# Fitting a nanobody to helices and a tail on a DUF4326 protein

This site on a DUF4326 domain-containing protein from Phaeodactylibacter sp. mixes charged and oily side chains across helices, loops and a C-terminal tail. A binder has to cover the nonpolar patches without stranding the neighbouring charges away from water.

Target sequence: MPKRIHRKTRYTKLPEGAVLVTRGSRWGNPFRLVEHGGEYTREESIRLYREYIIKKIREEPERYDLSLLRGKDLACSCKLEELCHGDVLLELANGPAFA

Starting nanobody: QVQLQESGGGLVQSGGSLRLSCAASRNIIFPYLMGWYRQAPGNQRELVASIDTFERANYVDSVKGRFTISRDIAENTVYLQMNSLNPEDTAVYYCKGRSFLRGRMHDYWGKGTQVTVSS

This is the structural model for those sequences.
Amino acid sequence: MPKRIHRKTRYTKLPEGAVLVTRGSRWGNPFRLVEHGGEYTREESIRLYREYIIKKIREEPERYDLSLLRGKDLACSCKLEELCHGDVLLELANGPAFA
Amino acid sequence: QVQLQESGGGLVQSGGSLRLSCAASRNIIFPYLMGWYRQAPGNQRELVASIDTFERANYVDSVKGRFTISRDIAENTVYLQMNSLNPEDTAVYYCKGRSFLRGRMHDYWGKGTQVTVSS
Repeated sequence: MPKRIHRKTRYTKLPEGAVLVTRGSRWGNPFRLVEHGGEYTREESIRLYREYIIKKIREEPERYDLSLLRGKDLACSCKLEELCHGDVLLELANGPAFA
Repeated sequence: QVQLQESGGGLVQSGGSLRLSCAASRNIIFPYLMGWYRQAPGNQRELVASIDTFERANYVDSVKGRFTISRDIAENTVYLQMNSLNPEDTAVYYCKGRSFLRGRMHDYWGKGTQVTVSS
């Protein structure tokens, strides 16, 4: 099952096949947390990111192609015990349909 | 934890219409897939319609053209518009949500709402 990977530093080597979803990537979360100098709580940031990324996927499907993420571990700087935008991406990319 | 609350069931004449609603309680873990199932007495629970985050809908053949599923992501709610009802649509209708969190699939069920279609 694909999972989130916590990248402790930018020098941390990622497992082969893992995809970075940090701020510098197309998948980054632009809604910065208050604890990182932004204006959003974690709950607000993730809610806004969900709406934002769904819109991006609809408007630019070639750039924001979920098949690039399907089945892949996603690396970000968030702690594993905290919800983050990587959880939204895992859900959208890997959620199975009703049988 | 996600909880689902159905409303809109009731008694209706054949040929009539009803609109079911289902609200999910947690916005941040909003299920990526929502749907309606139904169960008539003596039968297994069966999928009626589903809709994903991108509003792509699927229907069982027996309801195509009569039922319409829709969702409001901002209100965390899914709807089932049921038109041209017939007595064979009589069942308990259940809302179902599916989330996929940290590599695990989670299914959530509502308590159900009775729909009764009189001839």

Every structure and outcome here is computed, and none is measured in an assay. Numbering is sequential along each chain, with no antibody scheme applied. Each round changes the baseline, the best design so far.

## Round 1

Changing tyrosine 32 to lysine in CDR1 gives a binder predicted to be far looser than the baseline. The tyrosine lies against the target's Glu91, Gly95 and Pro96 and hydrogen-bonds to the Pro96 backbone. The variant has no reliable pose, perhaps because a flexible, charged chain cannot replace a flat ring there.

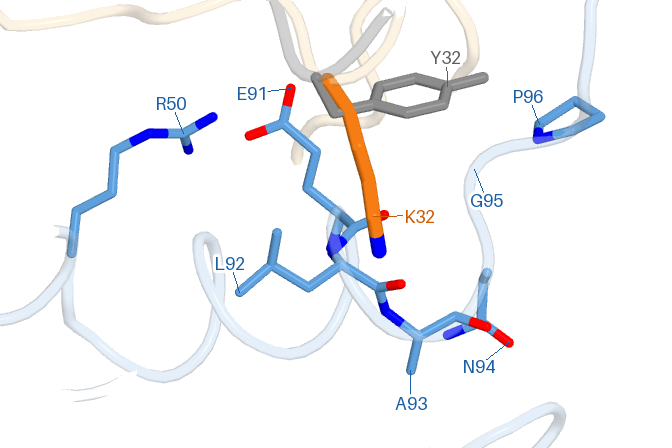
Tyrosine 32 to lysine near the target's Glu91, Gly95 and Pro96, with the old side chain gray, the new one orange and target residues blue. Here and below, any dashes link polar atoms that lie close in one sampled model; some don't hold up in repeat predictions, and the text doesn't count them.

## Round 2

Should the binder carry isoleucine 29 to methionine and arginine 98 to serine, its predicted affinity falls sharply. CDR1's Ile29 touches the target's Leu83, while CDR3's Arg98 rests on the target's Phe98 and hydrogen-bonds to the Ala97 backbone. Serine probably lacks that reach, but the pose is uncertain and either change could be responsible.

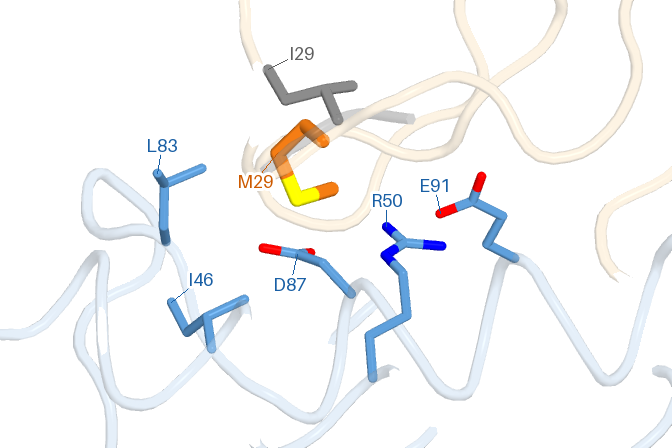
Isoleucine 29 to methionine, with the target's Arg50 and Leu83.

## Round 3

The binder with proline 31 to aspartate and serine 99 to glycine is expected to bind far less avidly than the baseline. Both original residues only graze the target, near its Glu91, so lost contacts hardly explain why no dependable pose emerges. Added flexibility in CDR1 and CDR3, or charge repulsion from Glu91, might contribute.

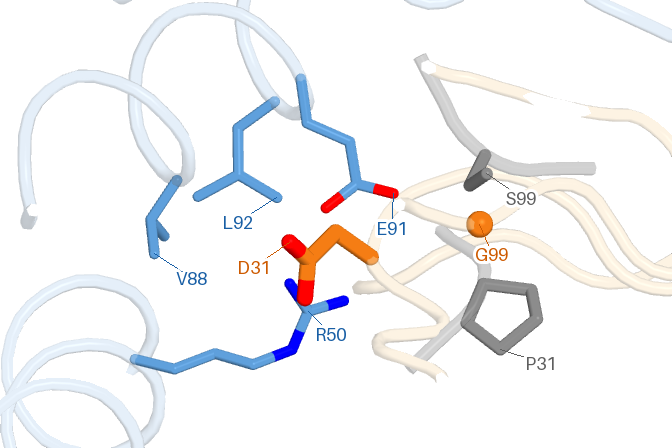
Proline 31 to aspartate and serine 99 to glycine, with the target's Arg50 and Glu91.

## Round 4

Changing threonine 53 to valine and lysine 96 to isoleucine yields a binder predicted to be tighter. In CDR2, Val53 keeps contact with the target's Ile54 but gives up Leu92 and the hydrogen bonds to Arg50 and Arg58. In CDR3, Ile96 meets the target's Phe98, as lysine did. Elsewhere, the binder's Arg102 gains a salt bridge to the target's Asp87.

Both changes put nonpolar side chains against nonpolar partners, which plausibly helps, though their effects cannot be separated. The pair enters the baseline.

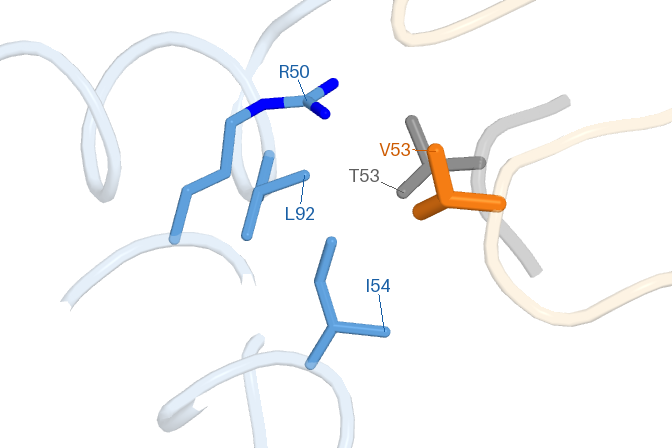
Threonine 53 to valine, with the target's Arg50, Ile54 and Leu92.

## Round 5

Should the binder carry phenylalanine 30 to aspartate, its computed affinity falls. The CDR1 backbone still hydrogen-bonds to the target's Arg50, but the ring's packing on Arg47 and Arg50 disappears. Aspartate forms no salt bridge in exchange, suggesting that these arginines are better met here by a broad ring than by a short acid.

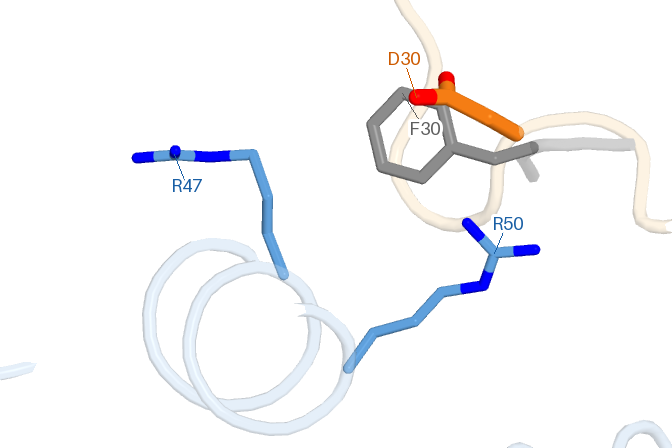
Phenylalanine 30 to aspartate, with the target's Arg47 and Arg50.

## Round 6

The binder with leucine 33 to isoleucine is predicted to bind less avidly than the baseline. This CDR1 residue keeps the target's Phe98 but trades Ala97 for Pro96. The binder's Tyr32 loses its hydrogen bond to that proline, and its Phe100 leaves the target's Asn94 and Gly95. Branching closer to the backbone may shift how the tail sits in this setting.

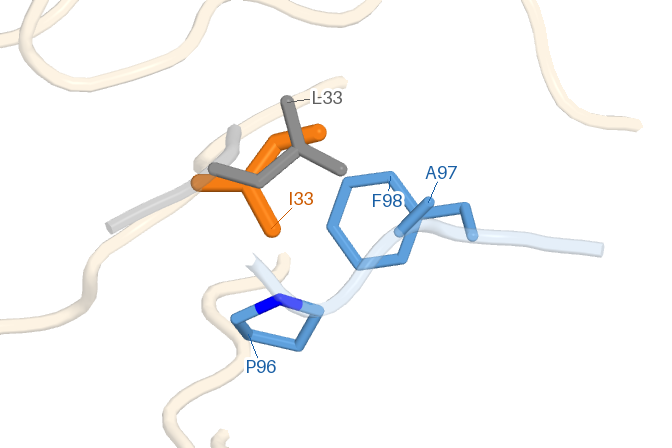
Leucine 33 to isoleucine, with the target's Pro96, Ala97 and Phe98.

## Round 7

Changing phenylalanine 30 to threonine gives a likely looser binder, by prediction. As with aspartate, the backbone bond to the target's Arg50 survives, while this residue's packing on Arg47 and Arg50 goes. Threonine is neutral, so the missing ring is a better shared explanation than charge.

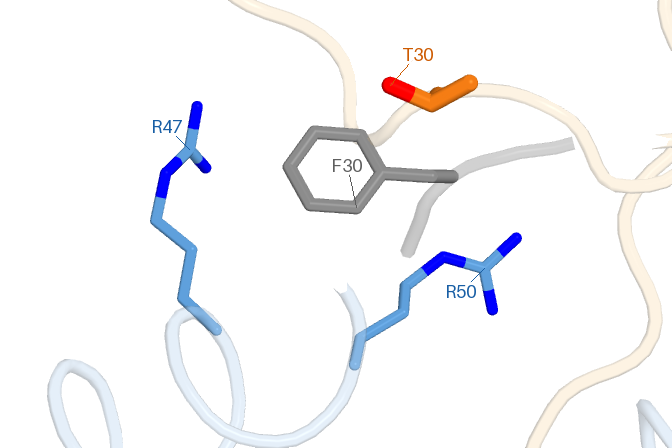
Phenylalanine 30 to threonine, with the target's Arg47 and Arg50.

## Round 8

Should the binder carry phenylalanine 30 to proline and phenylalanine 100 to proline, its predicted affinity drops steeply. In the baseline, CDR3's Phe100 spreads over the target's Glu91, Asn94, Gly95 and Pro96 and, like Phe30, makes a backbone hydrogen bond. Proline removes the aromatic ring and the backbone NH at each position. Either loss could explain why the variant cannot be placed reliably.

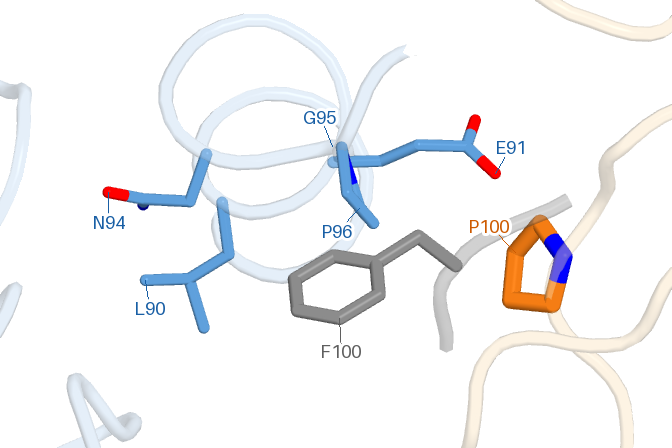
Phenylalanine 100 to proline, with the target's Glu91, Asn94, Gly95 and Pro96.

## Round 9

The binder with tyrosine 32 to aspartate and arginine 102 to valine is expected to bind much less avidly. CDR3's Arg102 pairs with the target's Asp87 and hydrogen-bonds to the backbone of Leu80 and Glu82, which a valine side chain cannot do. Aspartate removes the tyrosine ring and would bring an acid near the target's Glu91. No trustworthy pose helps divide the blame.

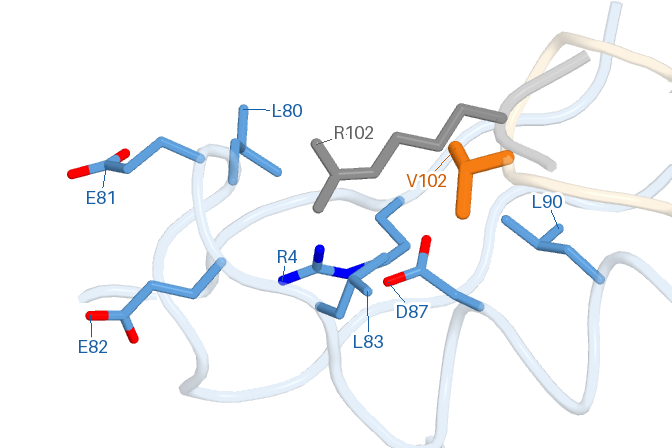
Arginine 102 to valine, with the target's Leu80, Glu82 and Asp87.

## Round 10

Changing serine 99 to phenylalanine leaves the binder far looser in the prediction. Serine just brushes the target's Glu91, and the ring adds no substantial contact. Meanwhile the binder's Phe30 loses its packing and backbone bond with the target's Arg50. A rigid, nonpolar group between charged residues may unsettle the adjacent loop.

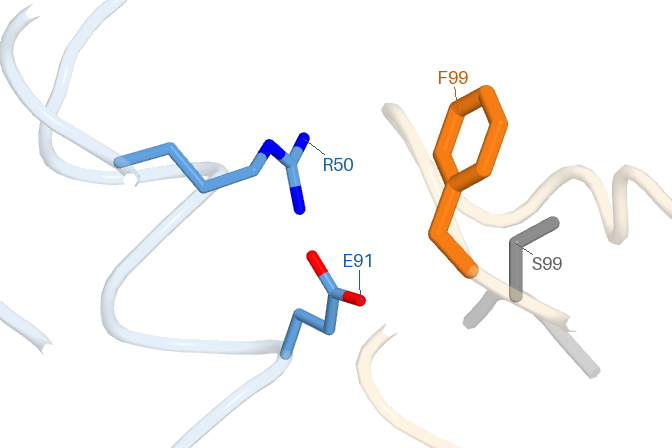
Serine 99 to phenylalanine, with the target's Arg50 and Glu91.

## Round 11

Should the binder carry proline 31 to phenylalanine and leucine 33 to isoleucine, its predicted affinity rises. Phe31, like proline, only skims the target's Arg50, and Ile33 now holds both Ala97 and Phe98 on the tail. The binder's Ile29 gains a backbone bond to the target's Arg50 and contact with Glu51, although Phe30 stops packing on that arginine.

Ile33 alone was unfavourable in round 6, so Phe31 makes the difference in this pairing, perhaps by reshaping CDR1. Both changes are carried forward.

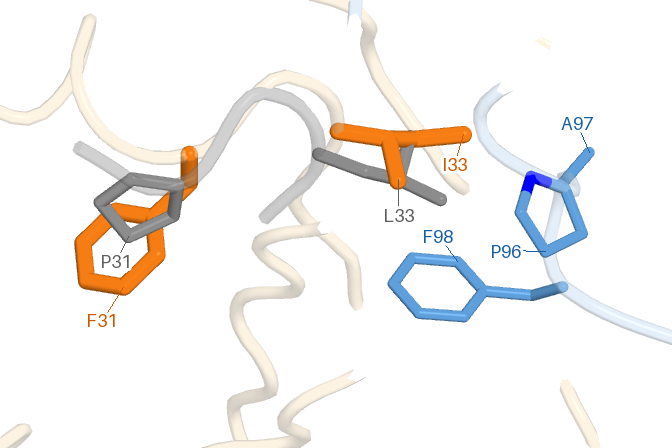
Leucine 33 to isoleucine and proline 31 to phenylalanine, with the target's Pro96, Ala97 and Phe98.

## Round 12

The binder with phenylalanine 54 to tryptophan and glutamate 55 to tryptophan is predicted to bind far less avidly. In CDR2, Trp54 retains the target's Ile54, Ile57 and Leu66, while contact with Arg58 passes to Trp55. These modest shifts do not explain so large a drop. Crowding, or removing an acid near the target's Arg58, may matter.

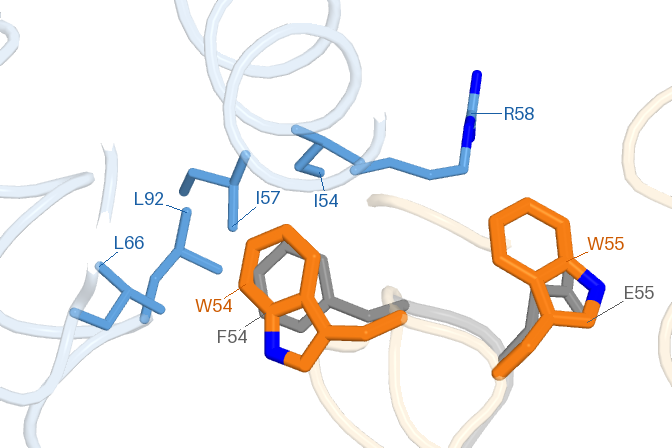
Phenylalanine 54 and glutamate 55 each to tryptophan, with the target's Ile54, Ile57, Arg58 and Leu66.

## Round 13

Changing tyrosine 32 to methionine and arginine 98 to tryptophan gives a binder computed to be much looser, with no credible pose. In the baseline, both residues hydrogen-bond to the backbone of the target's tail, Tyr32 at Pro96 and Arg98 at Pro96 and Ala97. The replacements offer nonpolar bulk but probably cannot reproduce those bonds. Neither change is isolated.

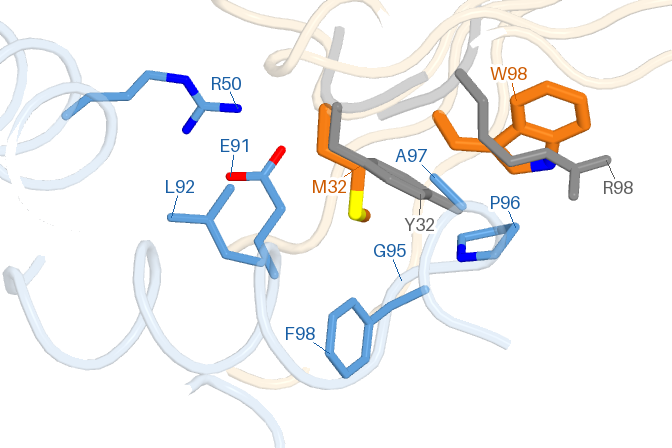
Tyrosine 32 to methionine and arginine 98 to tryptophan, with the target's Glu91, Pro96, Ala97 and Phe98.

## Round 14

Should the binder carry phenylalanine 30 to tyrosine and arginine 102 to lysine, its predicted affinity holds about steady. Tyr30 keeps the backbone bond to the target's Arg50 and adds packing there. Lys102 remains near the target's like-charged Arg4 but loses the Asp87 salt bridge, the Leu80 backbone bond and contact with Leu83. A gain may offset a loss, or both may matter little. The baseline stays.

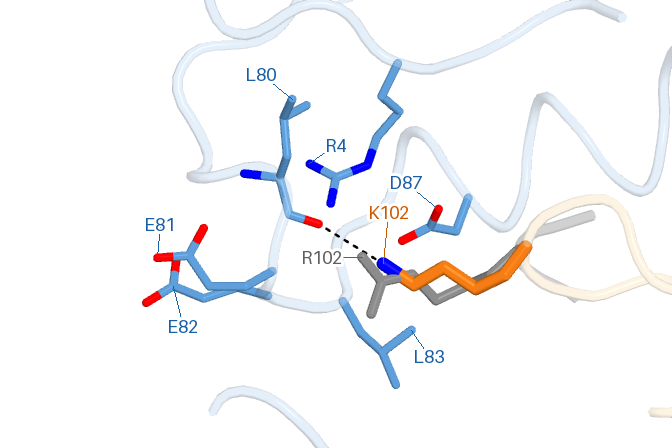
Arginine 102 to lysine, with the target's Arg4, Leu80, Leu83 and Asp87.

## Round 15

The binder with isoleucine 96 to glutamate and arginine 102 to asparagine is expected to bind far less avidly. Glutamate would put a negative charge against the target's Phe98, and asparagine removes the positive charge facing its Asp87. Either is plausibly costly, but the pose is too uncertain to tell.

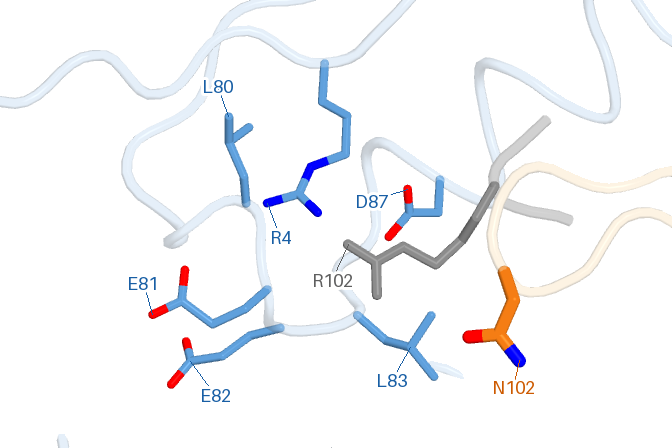
Arginine 102 to asparagine, with the target's Leu80, Leu83 and Asp87.

## Round 16

Changing serine 99 to arginine gives a binder predicted to be tighter. Where serine hardly reached the target's Glu91, arginine lies against it and forms a salt bridge, apparently outweighing repulsion from the target's nearby Arg50. The binder's Ile29 also gains the target's Ile54, while Leu101 and Arg102 lose its Leu83. Compared with phenylalanine in round 10, this suggests that a flexible, complementary charge counts for more than bulk. The change is kept.

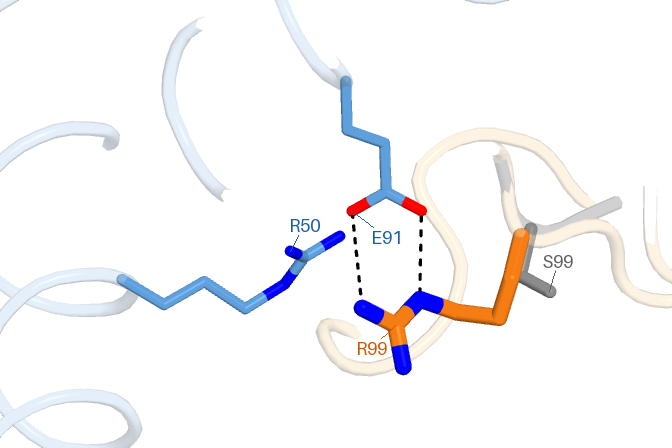
Serine 99 to arginine, with the target's Arg50 and Glu91.

## The resulting design

The best design comes from round 16 and carries Phe31, Ile33, Val53, Ile96 and Arg99. It has a confidently modelled interface and is predicted to bind far better than the start.

Final sequence: QVQLQESGGGLVQSGGSLRLSCAASRNIIFFYIMGWYRQAPGNQRELVASIDVFERANYVDSVKGRFTISRDIAENTVYLQMNSLNPEDTAVYYCIGRRFLRGRMHDYWGKGTQVTVSS

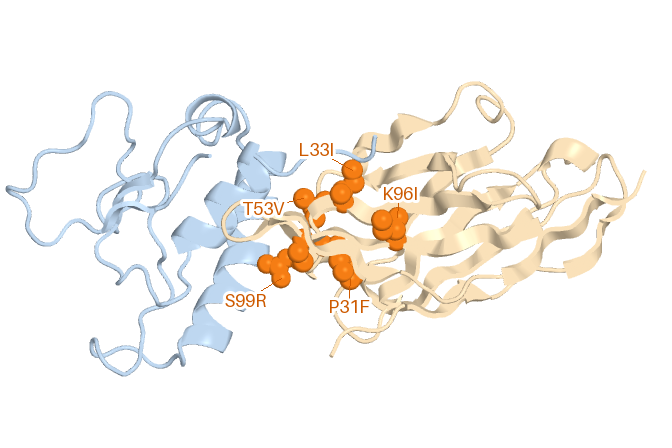
The final complex, with the target pale blue, the binder pale orange and side chains that differ from the start as orange spheres.

## What the predictions favor

On the target's tail, the predictions favor surrounding Phe98 with nonpolar binder residues, including Ile33, Ile96 and the framework's Tyr37 and Leu47. The binder's Tyr32 and Phe100 cover the target's Glu91, Gly95 and Pro96, while Tyr32 and Arg98 hydrogen-bond to the tail's backbone.

Along the helices, the binder's Val53 and Phe54 suit the oily patch around the target's Ile54, and the backbone at binder positions 29 and 30 engages the target's Arg50. The predictions favor an aromatic ring at binder position 30, arginine at 99 facing the target's Glu91, and tentatively a positive charge at 102.

They disfavor small polar residues at binder position 30, phenylalanine at 99, paired tryptophans at 54 and 55, and Ile33 without Phe31. Every variant lacking Tyr32 or Arg98 is predicted to bind far worse, though only lysine at 32 shows that effect as a lone change.